Interviewer: The target is the KTSC domain-containing protein from Negativicutes, and the binder is a nanobody.

Target sequence: MELIKVTSSNVAAIGYENGIIEVHFHNGWAYQYPNCNQKIFNDFLNAPSKGQFVHQVLKGHNEVRIL

Starting nanobody sequence: QVQLVESGGGPVEAGGSLRLSCAASGRTSSNLVMAWFRQAPGKEREFLSVLFWSIDLPSIADSVKGRFTMSRDPAKITVYLQMNGLKPEDTAVYYCAARHHTFRYTNLESAGGYDWGQGTQVTVSS

In silico complex, binder last:
């Protein structure tokens, strides 16, 4: 998996592999969001607010905290 | 398999500082994850910090946040644990750990799934 650093107040890096989006936050927490796809990830990459995208789109995907 | 060599442990007075180092070798890649744990006598290994090599963003356990920091040397496959304001309760064997990250719902604060160094003793006197 490749994690991509992003410019955001809350989100430090994001990645995608095999239907799972992974998000790393500046506070050191990280989550995996299953049941995603490449289109959702592309929308995430292009979102004007990564933090709002997590809250509005990714929450509720049976996410798992990995950190 | 990743091979790990820790160094920098030893005796220190309360309030003092130490910097631990861990050099990694063997099969390393862009998805390398390196971590620090410690184990006091009679206790389970306690997670301290983890760093994903590709993003150089450490996650630090709340119990040591503000006193311990983790960093890497980008020219080598080496990570550091800077420990400030040491207390007698920080006395433990400190372990370097490494793994390759996968998308398999892994709790990285758990001791499972890592390769381990032999550890380095830190002893904080009052």
């Amino acid at each position: 998996m490749e994690l991509i650093k992003v410019t955001s107040s809350n989100v430090a890096a994001i990645g995608y592999e095999n239907g799972i989006i992974e998000v790393h936050f500046h506070n050191g927490w990280a989550y995996q969001y299953p049941n995603c796809n490449q289109k959702i990830f592309n929308d995430f990459l292009n979102a004007p607010s990564k933090g709002q995208f997590v809250h509005q789109v990714l929450k509720g995907h049976n996410e798992v905290r990995i950190l | 398999q990743v091979q790990l060599v820790e160094s920098g442990g030893g005796p220190v007075e309360a309030g003092g500082s130490l910097r631990l180092s861990c050099a990694a070798s063997g099969r390393t890649s862009s998805n390398l994850v390196m971590a620090w744990f410690r184990q006091a006598p009679g206790k389970e290994r306690e997670f301290l910090s983890v760093l994903f090599w590709s993003i150089d963003l450490p996650s630090i356990a709340d119990s040591v946040k503000g006193r311990f920091t983790m960093s890497r040397d980008p020219a080598k496959i080496t990570v550091y644990l800077q420990m400030n304001g040491l207390k007698p309760e920080d006395t433990a064997v400190y372990y370097c750990a490494a793994r390759h990250h996968t998308f398999r719902y892994t709790n990285l604060e758990s001791a499972g799934g890592y390769d381990w160094g032999q550890g380095t003793q830190v002893t904080v006197s009052s």

Every structure and every binding outcome discussed here is computed by a structure prediction model, not measured in a laboratory. Residues are numbered sequentially along each chain, not by an antibody scheme. The first step makes two substitutions in CDR3, F103H and N107I. In the starting design, F103 lies against the target's M1, Y16, E17 and I20, while N107 only grazes the target's I66. What happens?

Designer: The pair is predicted to be helpful, so it becomes the running best. H103 now hydrogen-bonds to the target's E17, touches N18 and I20, and makes a backbone hydrogen bond to Q32. I107 makes only light contact with R65 and I66, and the binder's H101 gains a backbone-to-backbone hydrogen bond with M1. A likely reason is that a polar ring suits acidic E17 better than a purely greasy one, though the two substitutions aren't separated.

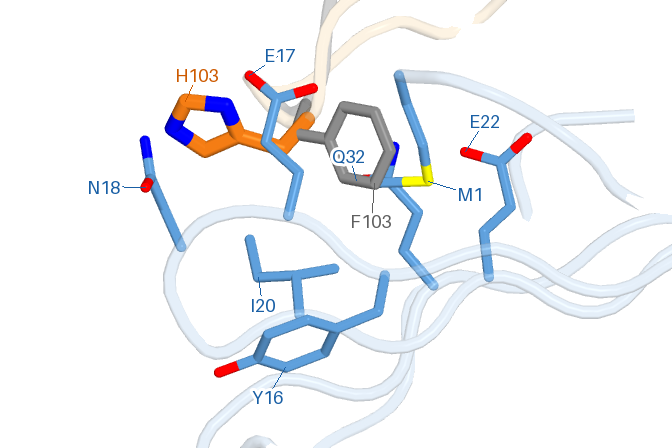
Close-up of F103H, with the old side chain in gray, the new one in orange and the target's M1, Y16, E17, N18, I20, E22 and Q32 in blue. Dashes in these pictures mark polar contacts in a single prediction; the discussion ignores those that don't recur across predictions.

Interviewer: The next step is L57I/H103F/I107N. It puts the starting residues back at 103 and 107, and adds a change in CDR2, where L57 rests on the target's H24. What does the model say?

Designer: This version scores below the running best, which stays as it was. F103 returns to M1, Y16 and E17 and also reaches G15 and E22, but its hydrogen bonds to E17 and Q32 are gone, as is H101's backbone bond with M1. N107 again has only a slight contact with I66, and I57 shifts to A12 and H26. The lost polar contacts probably matter, but the share due to L57I is unknown.

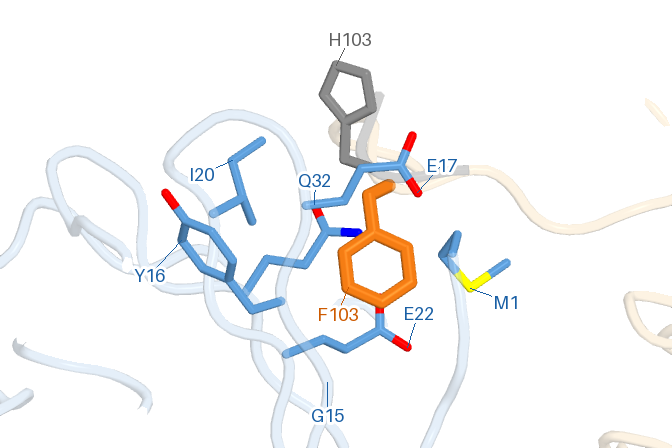
Close-up of H103F, with the target's M1, G15, Y16, E17, I20, E22 and Q32.

Interviewer: Now S30R/S59Y/L108K, one substitution in each CDR. S30 has no lasting contact with the target. S59 hydrogen-bonds to the backbone of the target's G28, and L108 covers L67 while sharing a backbone-to-backbone hydrogen bond with I66. Does the trade pay?

Designer: By the model, the triple is more likely to bind, and it is carried forward. R30 forms a salt bridge with the target's E2, Y59 leaves G28 to lie on L67, and K108 stays on L67 without the backbone bond to I66. Opposite charges at 30 and a larger aromatic surface at 59 are plausible reasons, but the step can't say which substitution counts most.

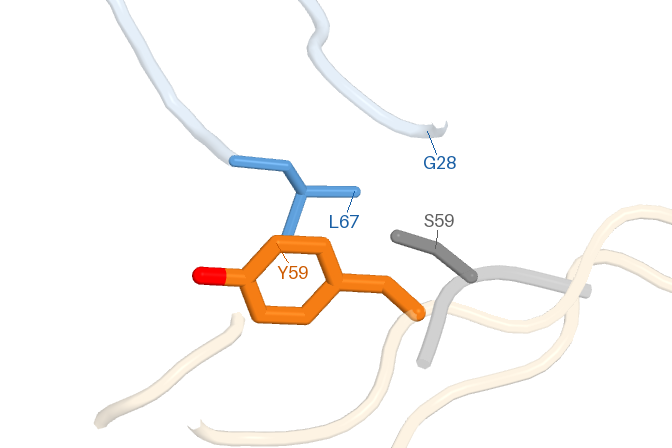
Close-up of S59Y, with the target's G28 and L67.

Interviewer: The next step is R30Y/S54L. R30 holds the salt bridge to the target's E2, and S54, in CDR2, lightly touches L3 and K5. How does it fare?

Designer: It is predicted to be harmful, and the running best stands. Y30 finds no stable partner on the target. L54 does settle against L3, I4 and K5, but its neighbor I55 loses its own contacts with L3 and K5. The likeliest reading is that the new leucine largely replaces contacts the binder already had, while the charge pairing with E2 disappears.

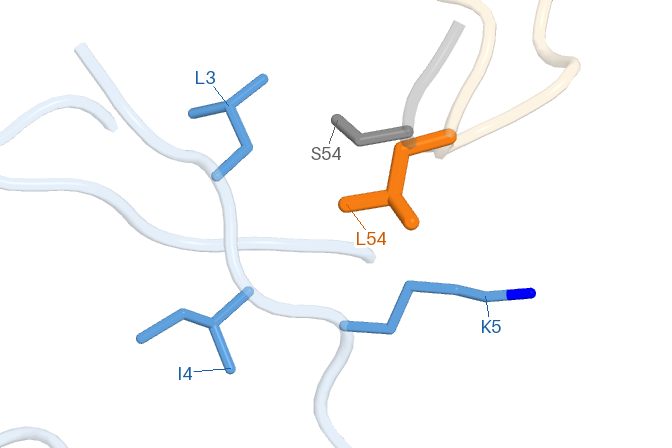
Close-up of S54L, with the target's L3, I4 and K5.

Interviewer: Next comes H101Y/H103I in CDR3. H101 touches the target's M1, L3 and E22, with hydrogen bonds to M1 and E22. H103 has hydrogen bonds to E17 and Q32 and also touches N18 and I20. What is the result?

Designer: The double change scores below the running best, so neither substitution is kept. Y101 copes fairly well: it holds M1 and E22 and adds a hydrogen bond to Q32, though it drops L3. I103 touches M1, E17 and I20 but makes no hydrogen bonds. An isoleucine side chain can't form one, which probably hurts beside E17.

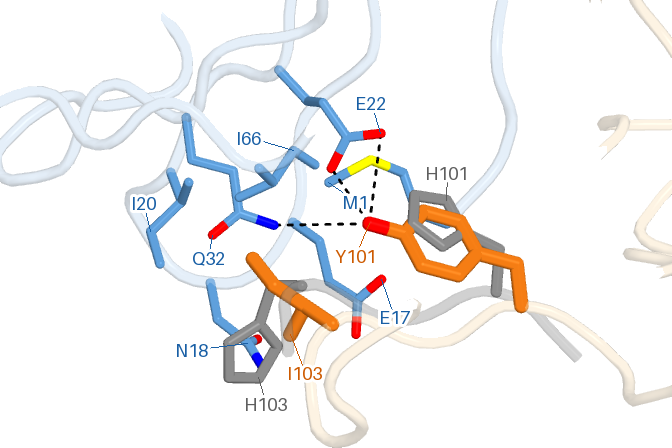
Close-up of H101Y and H103I, with the target's M1, E17, N18, I20, E22, Q32 and I66.

Interviewer: Then N31L/Y59F/K108M. N31, in CDR1, sits against the target's E2, while Y59 and K108 both rest on L67. Does the model accept them?

Designer: No, this version is far less likely to bind, by the model, and the running best is unchanged. The prediction doesn't place the binder reliably, so there are no new contacts to read. All three substitutions remove polarity or charge, which may be the common thread, but the contacts don't show which one does the damage.

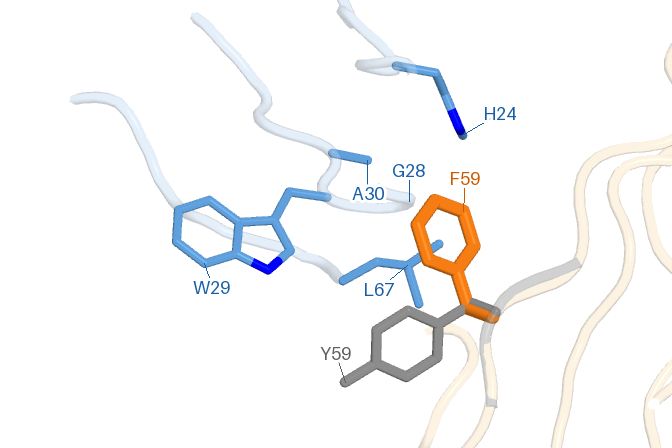
Close-up of Y59F, laid onto the earlier design's pose, with the target's H24, G28, W29, A30 and L67.

Interviewer: What about H103F/Y105P/K108L, all in CDR3? H103 has its hydrogen bonds to the target's E17 and Q32, Y105 lies on V64 and I66, and K108 covers L67.

Designer: The model puts this one far below the running best, which remains in place. F103 keeps only E17, and P105 loses V64 and I66 for a faint contact with Q32. L108 stays on L67 and regains the backbone bond with I66, yet that doesn't rescue the design. The loss of the large aromatic ring at 105 is a reasonable suspect, alongside the lost polarity at 103.

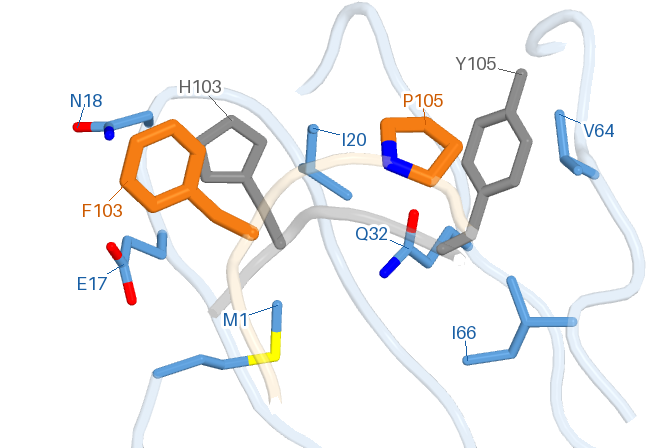
Close-up of H103F and Y105P, with the target's M1, E17, N18, I20, Q32, V64 and I66.

Interviewer: The next step, H103Y/R104K, starts from the same H103 contacts with the target's E17, N18, I20 and Q32. R104 has only a passing contact with Q32. What changes?

Designer: The pair scores above the running best and replaces it. Y103 still covers E17, N18 and I20, keeps a backbone hydrogen bond to E17 and gains a hydrogen bond to N18, while giving up the one to Q32. K104 has no lasting contact. Tyrosine probably suits this spot because it combines a broad aromatic ring with a polar hydroxyl.

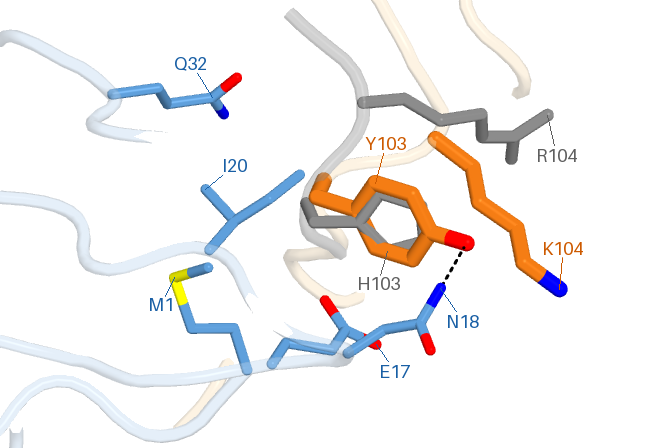
Close-up of H103Y and R104K, with the target's M1, E17, N18, I20 and Q32.

Interviewer: Now N31L/Y103S. N31 still touches the target's E2, and Y103 has the contacts just described. Does the interface hold?

Designer: Apparently not: the substitutions are predicted to be strongly harmful, and the running best stays. The model again gives no dependable placement, so the contacts can't explain the drop. Serine is polar but far smaller than tyrosine, so lost surface at 103 is a fair guess. N31L could contribute too.

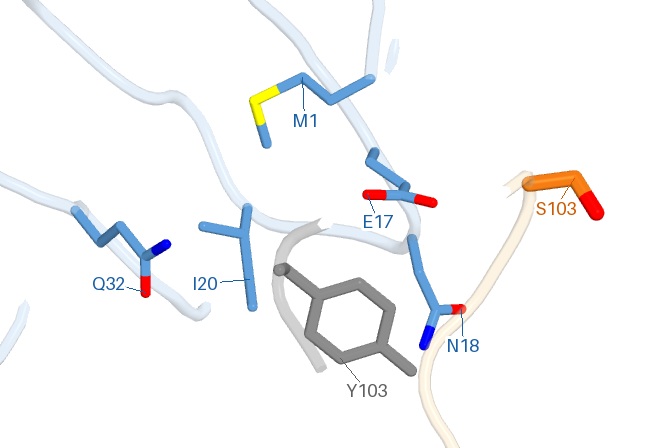
Close-up of Y103S, laid onto the earlier design's pose, with the target's M1, E17, N18, I20 and Q32.

Interviewer: The next step is I55T/Y59E in CDR2. I55 nestles among the target's L3, K5, A13 and H24, and Y59 lies on L67. What does the model make of it?

Designer: It rates this version far less likely to bind, so nothing is carried forward. T55 keeps L3 and K5 and adds a backbone hydrogen bond to K5, but loses A13 and H24. E59 moves to G28, and V50 loses its contact with L67. S54 gains a hydrogen bond to the backbone of L3, which isn't enough. Smaller, more polar side chains probably serve this greasy patch poorly.

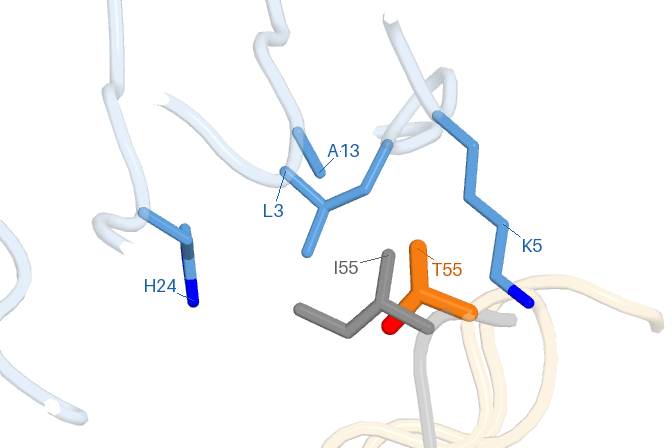
Close-up of I55T, with the target's L3, K5, A13 and H24.

Interviewer: L57I/Y103F looks milder. L57 now touches the target's H26 and G28, and Y103 differs from phenylalanine only by its hydroxyl. Is it tolerated?

Designer: Not quite; the pair scores below the running best, which stays. F103 keeps E17, N18 and I20 and the backbone bond to E17, but loses the hydrogen bond to N18. I57 keeps H26 and drops G28, and I55 loses K5. The missing hydroxyl is a likely part of the cost, though L57I may share it.

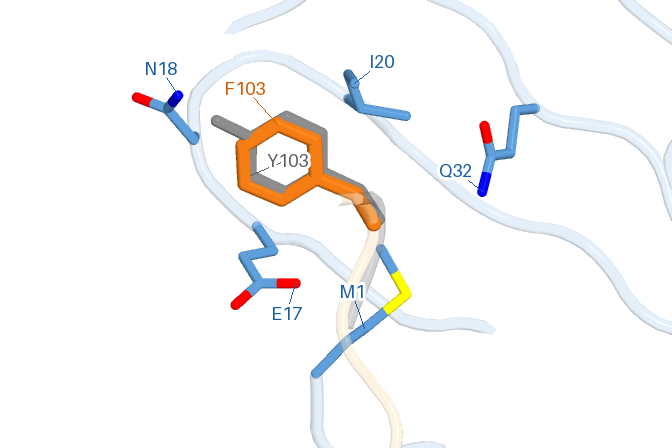
Close-up of Y103F, with the target's M1, E17, N18, I20 and Q32.

Interviewer: Position 57 changes again in L57M/T102Y. L57 has H26 and G28, and T102, in CDR3, hydrogen-bonds to the target's E17. Which way does it go?

Designer: Downward: the model finds it less likely to bind, and the running best is kept. M57 actually touches more of the target, adding A12 and F25, and Y103 gains a backbone hydrogen bond to Q32. Y102, however, only leans on E17 without the hydrogen bond. That loss may outweigh the added contact, but the two effects aren't separated.

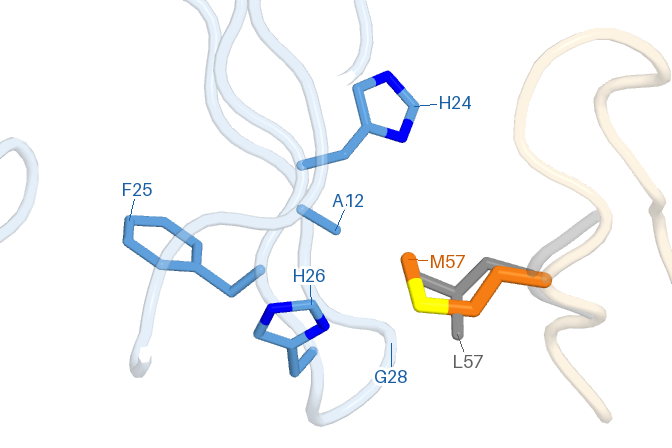
Close-up of L57M, with the target's A12, H24, F25, H26 and G28.

Interviewer: Next is N31T/Y59S/I107N. N31 touches the target's E2, Y59 covers L67, and I107 lies on both I66 and L67. What follows?

Designer: A far lower score than the running best, which holds its place. No trustworthy pose emerges, so the new contacts are unknown. Two of the substitutions swap larger side chains for smaller or more polar ones near I66 and L67, and that lost greasy surface is the probable weakness.

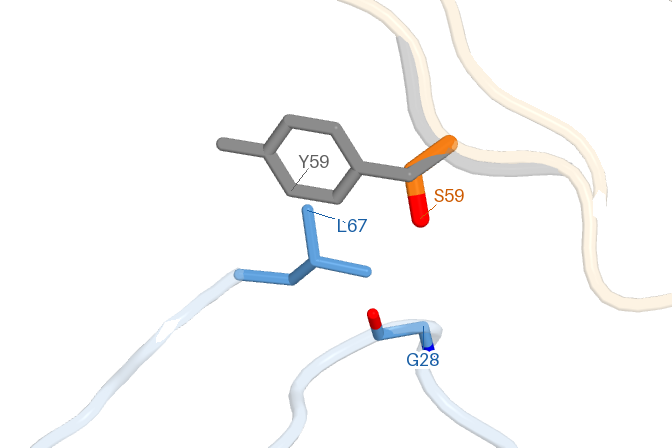
Close-up of Y59S, laid onto the earlier design's pose, with the target's G28 and L67.

Interviewer: And Y59S/I107E, which leaves N31 alone? The old contacts are the same: Y59 on the target's L67, I107 on I66 and L67.

Designer: This too is predicted to be severely harmful, and the running best stands. The binder's position is again too uncertain to read contacts from. A charged glutamate is a poor match for I66 and L67, so the likely reason is much the same. The result also shows that a large drop here doesn't require a change at N31.

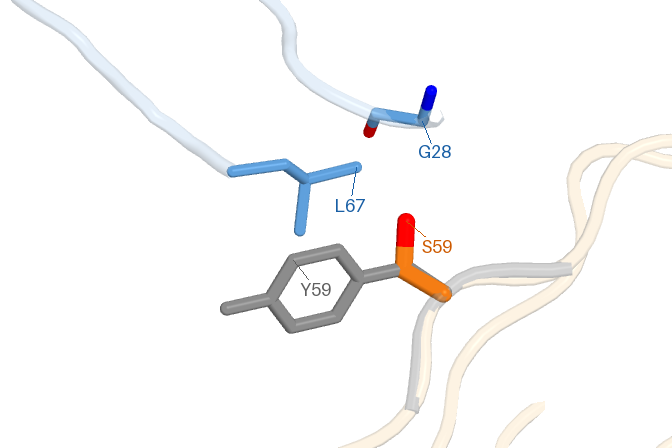
Close-up of Y59S, in the version that also carries I107E, laid onto the earlier design's pose, with the target's G28 and L67.

Interviewer: I55Y/T102Y puts a larger ring at 55, where isoleucine touches L3, K5, A13 and H24. T102 again gives up its hydrogen bond to the target's E17. Does size help?

Designer: Not by the model, which places it far below the running best; the design stays as it was. Y55 keeps all the old contacts and adds A12 and a hydrogen bond to H24. S54 gains L3 and Y59 gains G28. Y102 merely touches E17, and Y103 exchanges its backbone bond to E17 for one to Q32. The contacts don't account for so large a drop; tyrosine may simply be too bulky at 55.

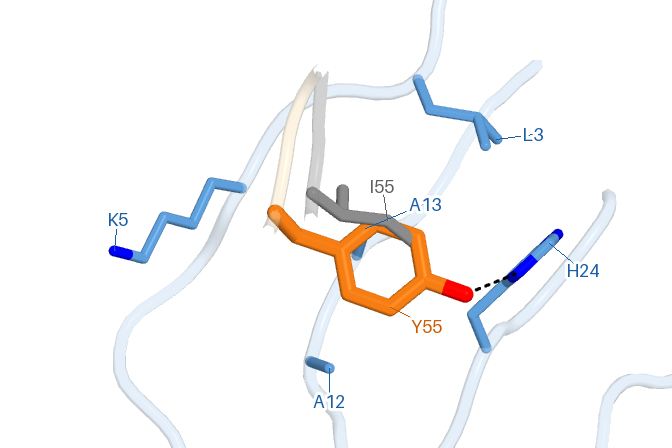
Close-up of I55Y, with the target's L3, K5, A12, A13 and H24.

Interviewer: The last step is F52L/L57P/Y103M. F52 sits against the target's L3, H24 and L67, L57 against H26 and G28, and Y103 against E17, N18 and I20. What is the outcome?

Designer: The model considers it far less likely to bind, and the running best is unchanged. With no reliable pose, the new contacts can't be described. Two aromatic rings are lost at once, which is a plausible cause, but proline at 57 could be just as important.

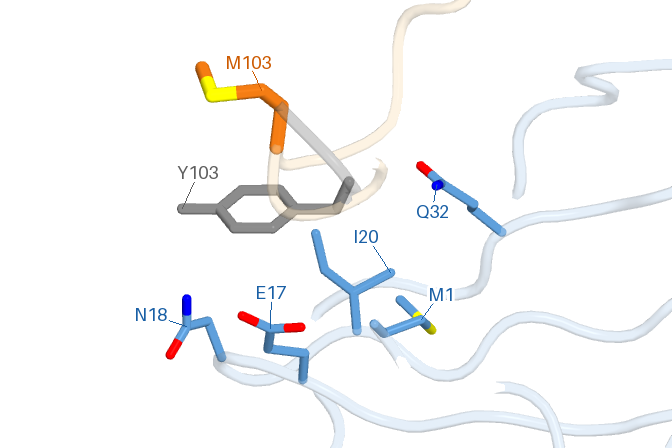
Close-up of Y103M, with the target's M1, E17, N18, I20 and Q32.

Interviewer: So which design finishes as the overall best?

Designer: The one from the H103Y/R104K step. Relative to the start it carries S30R, S59Y, F103Y, R104K, N107I and L108K, and it is predicted to be far more likely to bind than the starting design.

Final nanobody sequence: QVQLVESGGGPVEAGGSLRLSCAASGRTSRNLVMAWFRQAPGKEREFLSVLFWSIDLPYIADSVKGRFTMSRDPAKITVYLQMNGLKPEDTAVYYCAARHHTYKYTIKESAGGYDWGQGTQVTVSS

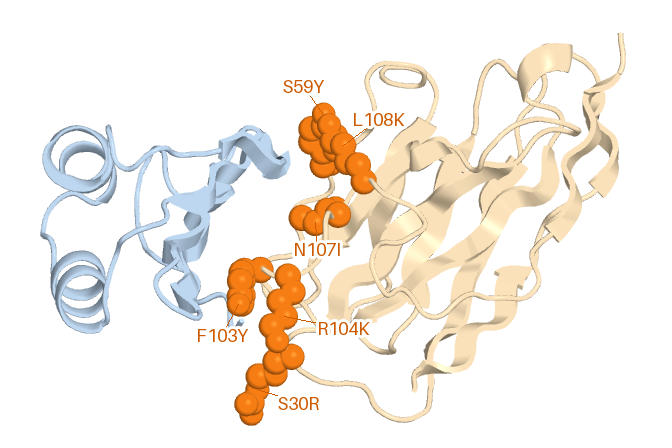
The whole final complex, with the target in pale blue, the binder in pale orange and the side chains that differ from the start shown as orange spheres.

Interviewer: What does this target want from a binder?

Designer: The predictions favor two kinds of contact. The first is greasy. In CDR2, F52 and I55 meet the target's L3 and H24, and V50, F52 and Y59 meet L67; in CDR3, I107 covers I66 and L67. They favor keeping isoleucine at 55, since both threonine and tyrosine come with large drops, and tyrosine at 59, where phenylalanine, serine and glutamate all appear in much weaker versions. Isoleucine looks best at 107, with asparagine and glutamate both in losing combinations. Leucine at 57 also seems worth keeping.

The second is polar, around the target's E17, N18 and E22. Position 103 is the most thoroughly tested: tyrosine does best, histidine comes next, and phenylalanine, isoleucine, serine and methionine all appear in weaker designs. It seems to want an aromatic ring that can also hydrogen-bond. H101 and T102 add hydrogen bonds to E22 and E17 and are best left alone.

At the target's E2, a positive charge at 30 looks useful, and N31 is safest unchanged. Lysine at 108 works in the final design, but its own value is unproven.

The things to avoid are small or charged side chains over I66 and L67, and purely greasy ones beside E17 and N18. Extra contacts alone are no guarantee, as L57M/T102Y and I55Y/T102Y suggest. Because the substitutions always come in groups, each of these lessons is a lead to test one change at a time.